Substitutions in a nanobody directed at bacterial ribosomal protein bL21

The starting design is a 124-residue nanobody modelled against the large ribosomal subunit protein bL21, with its CDR3 lying along a target strand and the loop that follows it.

Target: MKYAIVESGGKQYKAVEGSAIEVDRLSNQPGDQVTLDTVLLVVEDDKVLVGKPTVKGAQVKTTVEEHIKGKKIVVFKYRPKKRIRVKTGHRQQYTRLKVDSILVE

Starting design: QVQLVESGGGLVQAGGSLRLSCAASGRTSSIYAMGWFRRAPGKEREFVATIVLSSGITFYTDSVKGRFTISRDHAKNTVSLQMNSLRPEDTAVYYCAAGEDDPDNDYAATLSYWGQGTRVTVSA

The predicted pose of the binder on its target:
């Protein structure tokens, strides 16, 4: 099995070759190719590489599959001094990326 | 040459805690990073947590973030994995791994040394 730990938008993801990951919404469109090059760790079978601080020359090549929305959550804002209660619905948006390949120079 | 010995495995109920330790011996001054991996029955070995010894920078797989903490005891060349809020799916043999700093390779450090593993069983 081949996978990498990548950083995108300040979050870490486990990218498994041949699978998909869901990252915070990107501006790219479905069908676009996106390369993730902030690779912190790579595992290929028995071999494990730890970055210094990134694994230089490593890339995770992806294709945008679709944009998706998460579950709707309710966000409460309470302002005690004004006794105001605010209720806002929110759905976090994500982009699903197909992990096409993990390249290690 | 580096030798790694894990300890601290055992049986624990779901929601419980366990602390694993990995002691490194031999040529330990060259170790760049240490980490924990696990193998559940019928599954491949998977990444759990890694610490870069010089900087203290840590990495965790998503499923253990907020529950597991990797740390080091600088004086004893020991790395620990504190496992809280354990779940049955955390049941596995946990392996310690270490990689030496190769100053001629500025791309990455390879984790070349592996321990024998310590078994963790989390009952429902």
């Amino acid at each position: 099995m081949k996978y990498a730990i990548v950083e995108s938008g300040g979050k870490q993801y486990k990218a498994v070759e041949g699978s998909a990951i869901e990252v915070d919404r990107l501006s790219n469109q479905p069908g676009d190719q996106v390369t993730l090059d902030t690779v912190l760790l790579v595992v290929e079978d028995d071999k494990v590489l730890v970055g210094k601080p990134t694994v230089k020359g490593a890339q995770v090549k992806t294709t945008v599959e679709e944009h998706i929305k998460g579950k709707k959550i309710v966000v409460f804002k309470y302002r005690p001094k004004k006794r105001i209660r605010v209720k806002t619905g929110h759905r976090q948006q994500y982009t699903r990326l197909k992990v096409d390949s993990i390249l290690v120079e | 040459q580096v030798q790694l010995v894990e300890s601290g495995g055992g049986l624990v109920q779901a929601g419980g805690s366990l602390r694993l330790s990995c002691a490194a011996s031999g040529r330990t001054s060259s170790i760049y990073a240490m980490g924990w991996f696990r193998r559940a029955p019928g599954k491949e070995r998977e990444f759990v947590a890694t610490i870069v010894l010089s900087s203290g920078i840590t990495f965790y797989t998503d499923s253990v973030k907020g529950r597991f903490t990797i740390s080091r005891d600088h004086a004893k060349n020991t790395v620990s994995l504190q496992m809280n809020s354990l779940r049955p799916e955390d049941t596995a043999v946990y392996y310690c791994a270490a990689g030496e700093d190769d100053p001629d390779n500025d791309y990455a450090a390879t984790l070349s040394y592996w321990g024998q593993g310590t078994r963790v069983t989390v009952s429902a």

Numbering is sequential along each chain and follows no antibody scheme. Binder Leu111, Ala109 and Tyr107 form backbone hydrogen bonds with target Val48, Val50 and Lys56, respectively, while binder Ala108 rests against target Leu49 and Val55. CDR1 and the early part of CDR3 meet target Lys52, and CDR2 and the framework add largely hydrophobic contacts. All structures, and all judgements of whether binding rises, falls or holds, are computed rather than measured. Each mutant is made from, and compared with, the best design so far, called the parent.

1. Carrying F59K/Y107L/L111V, the binder is predicted to interact more weakly with the target than the parent does. No reliable pose emerges. In the parent, Phe59 contacts target Leu40, and Leu111 covers target Val48 and Val50, so introducing a charge at one site and shortening the other may weaken hydrophobic packing.

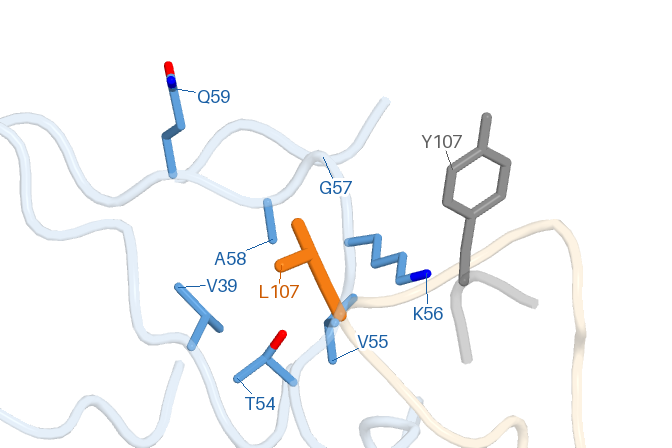
Y107L, overlaid on the parent's pose near target Val55 and Lys56, with the old side chain gray, the new one orange and target residues blue. Throughout, dashed lines are the polar contacts of just the one model drawn; some don't hold up in repeat predictions, and the text doesn't count them.

2. Given D102R/A109P/L111V, binding is expected to diminish. The mutant cannot be placed with confidence. Proline lacks an amide hydrogen and could disrupt the backbone pairing of binder residue 109 with target Val50, although the charge reversal at 102 and the shorter Val111 may also contribute.

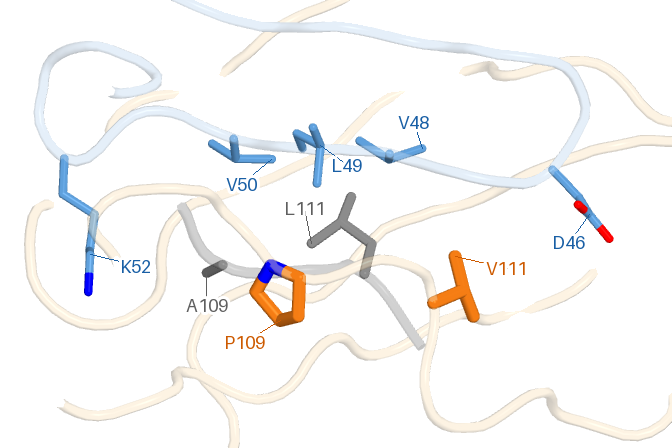
L111V and A109P beside target Val48, Leu49 and Val50.

3. Predicted affinity after Y107K/A108Y stands far above that of the parent, and this mutant becomes the new parent. Binder Lys107 keeps the backbone bond and packing with target Lys56. Binder Tyr108 meets target Leu49 and Val55 as alanine did, but its ring plausibly covers more of their nonpolar surface. Neither substitution is tested alone.

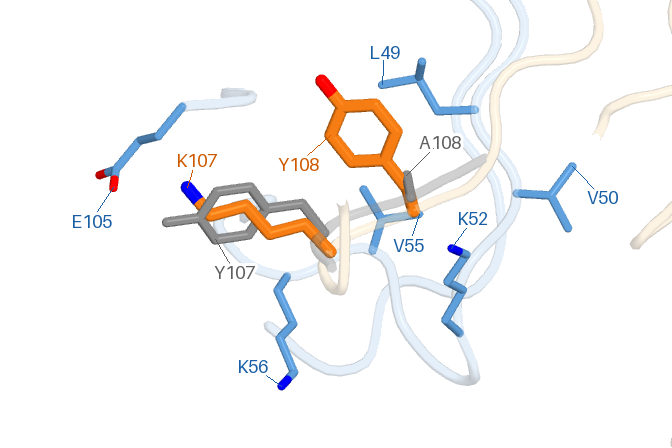
Y107K and A108Y with target Leu49, Val55 and Lys56.

4. Computed against the parent, D106Q/A109M is negative for binding. Binder Met109 keeps its backbone bond and adds packing against target Val50 and Lys52, yet binder Tyr32 loses its hydrogen bond to the backbone of target Gly51, perhaps through crowding. Binder Gln106 also gives up a negative charge and a marginal contact with target Lys56.

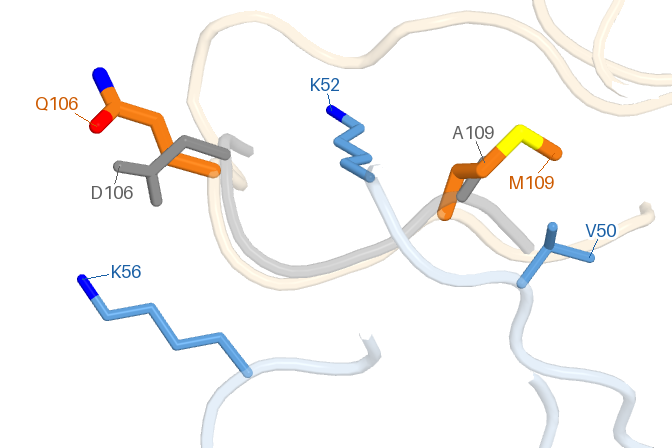
A109M and D106Q near target Val50, Lys52 and Lys56.

5. The predicted effect of Y108M/A109G on binding is negative. Binder Met108 retains its partners and also reaches target Val104. However, binder Thr110 leaves target Leu49, and the hydrogen bond from binder Tyr32 shifts from target Gly51 to Val50. Replacing a rigid ring with a flexible chain, next to a glycine, may loosen the segment.

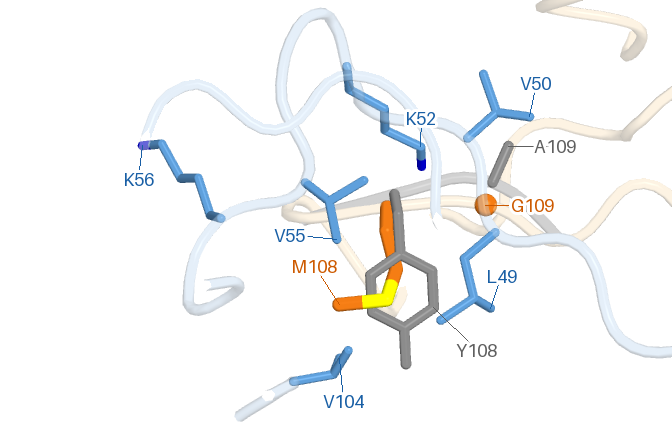
Y108M and A109G with target Leu49, Val50, Val55 and Val104.

6. With A109V/T110E, the binder forms a stronger modelled interaction than the parent, and both substitutions are carried forward. Binder Val109 adds packing against target Lys52. Binder Glu110 keeps the contact with target Leu49 and extends to target Lys47, where its charge may be favorable, although no salt bridge appears. These gains apparently outweigh a lost hydrogen bond between binder Asp102 and target Lys52.

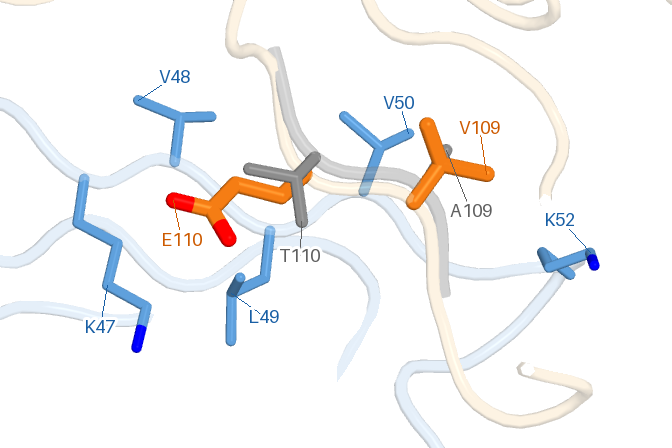
A109V and T110E alongside target Lys47, Leu49 and Lys52.

7. Given K107Y/V109S, expected binding is essentially unaltered, and the parent is retained. Both backbone bonds persist. Binder Ser109 lacks valine's packing against target Lys52, but binder Asp102 regains its hydrogen bond to that residue, possibly in compensation. Lysine at binder position 107 thus seems dispensable in this combination.

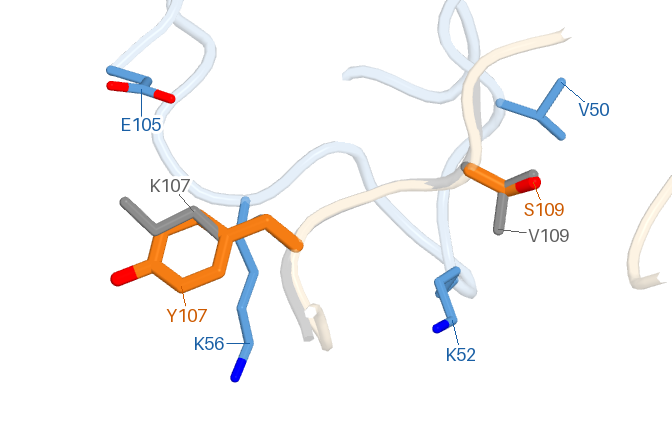
K107Y and V109S near target Val50, Lys52 and Lys56.

8. After F59Y/V109L/E110W, predicted affinity falls far below the parent's. All three side chains grow, and no dependable pose is obtained. Leucine and tryptophan may be too bulky for the segment that pairs with the target strand, and the negative charge beside target Lys47 is removed.

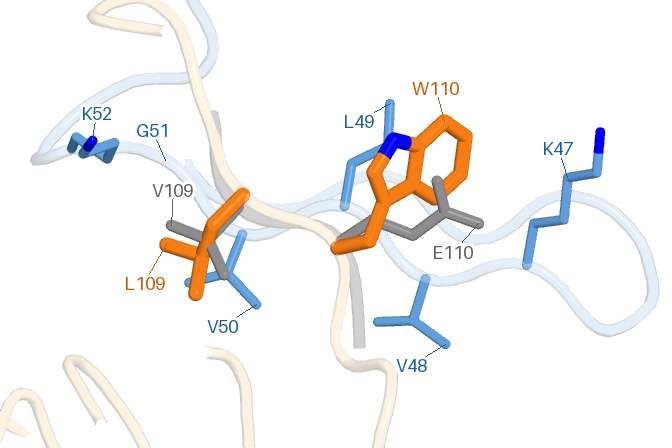
V109L and E110W with the target stretch from Lys47 to Lys52.

9. The computed comparison of E100L/D101Y/N105E with the parent is positive for binding, making this mutant the parent. Binder Tyr101 exchanges a salt bridge with target Lys52 for packing, plausibly along the lysine's hydrocarbon chain. Binder Glu105 only grazes that lysine, to which Asn105 was hydrogen bonded, and position 100 has no persistent contact before or after. Elsewhere, binder Asp62 gains a salt bridge with target Lys14. The gain cannot be assigned to one substitution.

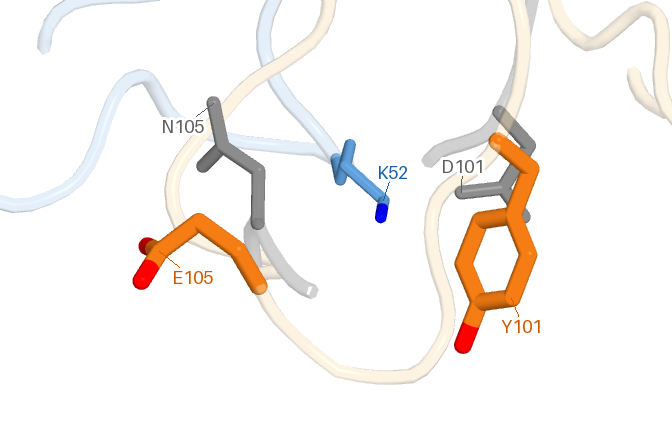
D101Y and N105E around target Lys52.

10. F59M/K107V has a negative effect on predicted binding. Binder Met59 keeps phenylalanine's contacts with target Ile5, Leu40 and Leu41 and adds target Gln12, while several framework contacts rearrange. Binder Val107 touches target Val55 and Lys56 but loses the backbone bond to the latter, a possible cause of the decline.

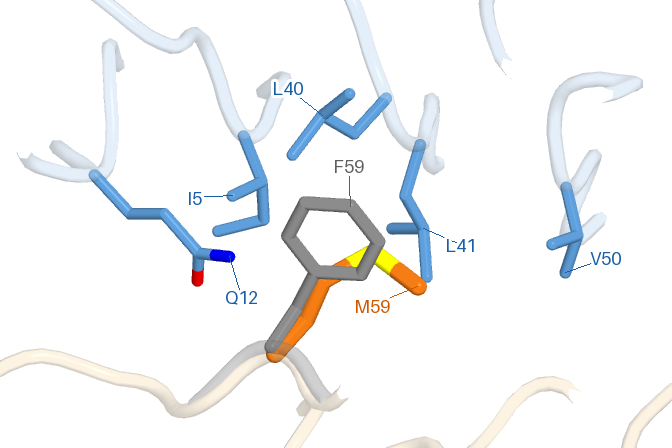
F59M near target Ile5, Gln12, Leu40 and Leu41, with the parent overlaid on the mutant's pose.

11. Bearing F59Y/V109Y, the binder is predicted to hold the target more weakly than the parent does. Binder Tyr59 loses contact with target Ile5, and Tyr109 merely brushes target Leu49. The backbone bonds to target Val50 and Lys56 both disappear, suggesting that a ring at binder position 109 pushes CDR3 out of place.

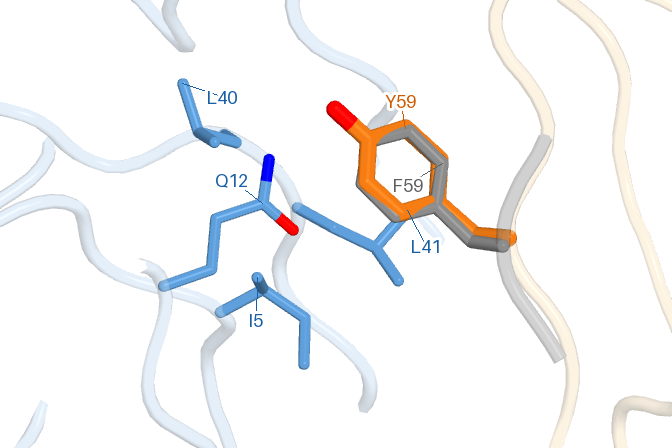
F59Y with target Ile5, Gln12, Leu40 and Leu41.

12. Given Y108A/V109A/E110T, which restores three starting residues, binding is expected to diminish sharply. Binder Ala108 still touches target Leu49 and Val55, but Ala109 loses the packing against target Lys52, and Thr110 scarcely reaches target Lys47 and Leu49. The backbone bond to target Val50 survives, so reduced side-chain coverage is the likely cost.

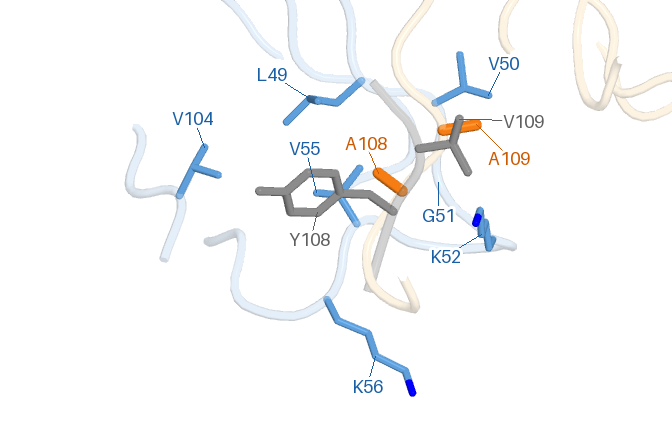
Y108A and V109A beside target Leu49, Val50, Lys52 and Val55.

13. Modelled affinity after Y108M/L111S lies far below that of the parent. No trustworthy pose is available. Serine replaces a leucine that covers target Val48 and Val50, and a small polar group probably suits this hydrophobic patch poorly. Loss of the binder's Tyr108 ring may compound the effect.

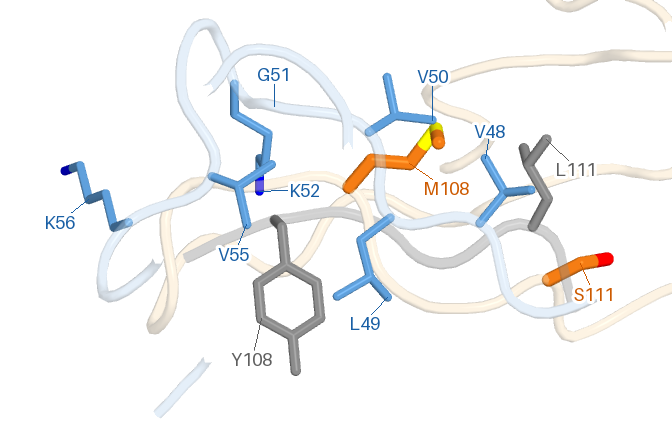
Y108M and L111S, overlaid on the parent's pose, with target Val48, Leu49, Val50 and Val55.

14. Computed against the parent, S55D/E105N is strongly negative for binding. Neither new residue contacts the target steadily, and the old ones made little or no contact, so local interactions do not explain the size of the loss. The effect may be indirect, since binder Tyr32 loses its bond to target Gly51 and its packing against target Lys52, and binder Phe47 leaves target Leu41.

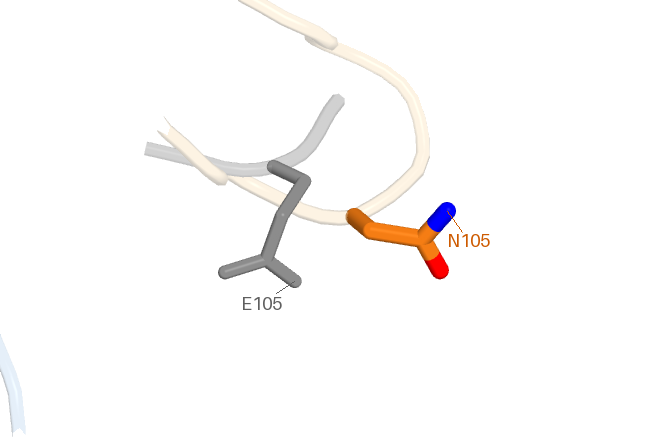
E105N, with no target residue near enough to be drawn.

15. The predicted effect of T50E/Y108W on binding is strongly negative. Contacts are nevertheless gained, as binder Glu50 now presses against target Val50 and binder Trp108 extends to target Val104. A carboxylate on a nonpolar surface may be costly to desolvate, or the indole may fit poorly, and the two effects cannot be separated.

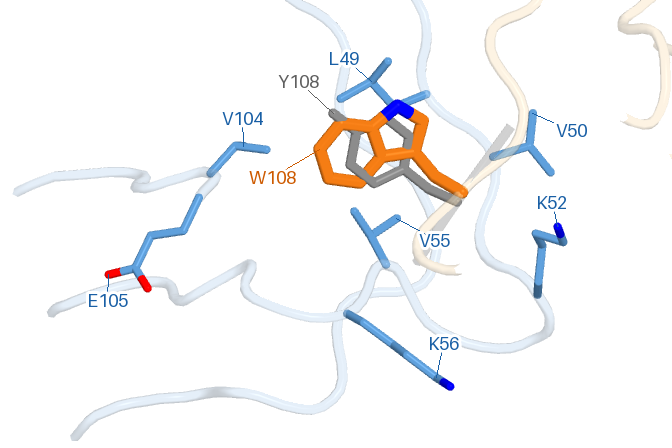
Y108W among target Leu49, Val55 and Val104.

16. Carrying D106N/K107Y/V109A, the binder forms a weaker predicted interaction than the parent. The backbone bonds hold, but binder Ala109 no longer packs against target Lys52, and Asn106 loses a faint contact with target Lys56. Because mutant 7 tolerates Tyr107 with a small residue at 109, suspicion falls partly on neutralizing binder Asp106.

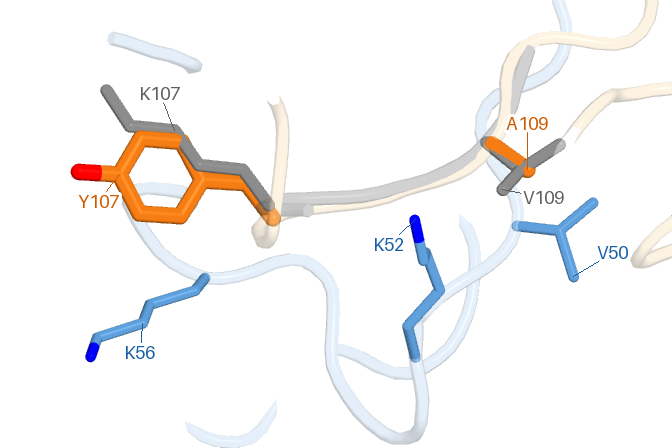
K107Y and V109A near target Val50, Lys52 and Lys56.

17. With D102M/D106K, expected binding is diminished. The binder's two aspartates only skim target Lys52 and, for Asp106, target Lys56, and their replacements touch even less. Removing two negative charges and adding a positive one near these lysines may be electrostatically unfavorable, despite a new contact between binder Tyr108 and target Val104.

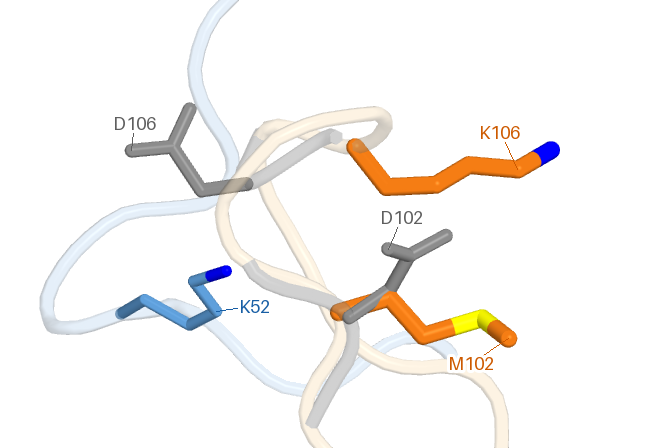
D106K and D102M with target Lys52.

The best design overall is mutant 9, which carries E100L/D101Y/N105E/Y107K/A108Y/A109V/T110E relative to the starting design. Its predicted binding is far better than that of the start, and its interface is modelled with confidence.

Final design: QVQLVESGGGLVQAGGSLRLSCAASGRTSSIYAMGWFRRAPGKEREFVATIVLSSGITFYTDSVKGRFTISRDHAKNTVSLQMNSLRPEDTAVYYCAAGLYDPDEDKYVELSYWGQGTRVTVSA

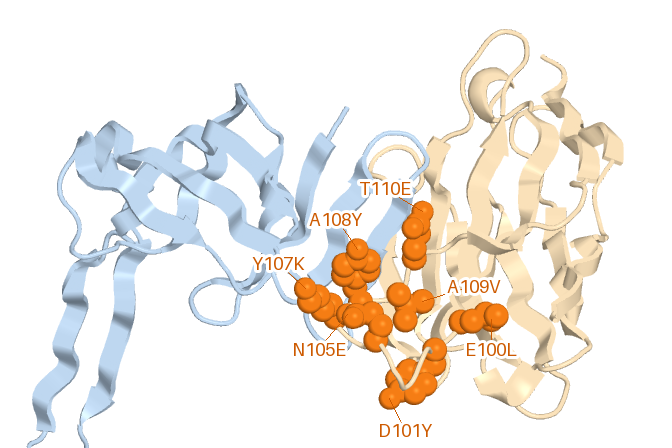
The whole final complex, with the target pale blue, the binder pale orange and side chains that differ from the start as orange spheres.

The predictions favor a binder whose positions 107, 109 and 111 pair through the backbone with target Lys56, Val50 and Val48, and whose side chains cover the adjacent surface. They prefer tyrosine at 108 over target Leu49 and Val55, a compact residue such as valine at 109, glutamate at 110 beside target Lys47, and leucine at 111 over target Val48 and Val50. Lysine or tyrosine can serve at 107. Around this core, the favored binder keeps Phe59 on target Ile5, Leu40 and Leu41, sets Tyr32 and Tyr101 against target Lys52, and retains acidic residues at 102, 105 and 106.

The predictions disfavor designs with proline, glycine or a large side chain at binder position 109, a smaller residue at 111, a replacement for Tyr108, or a charge at 50 or 59 facing hydrophobic target surface. Added contacts alone do not ensure better predicted binding. Every mutant combines substitutions, so the preference at any single position remains an inference.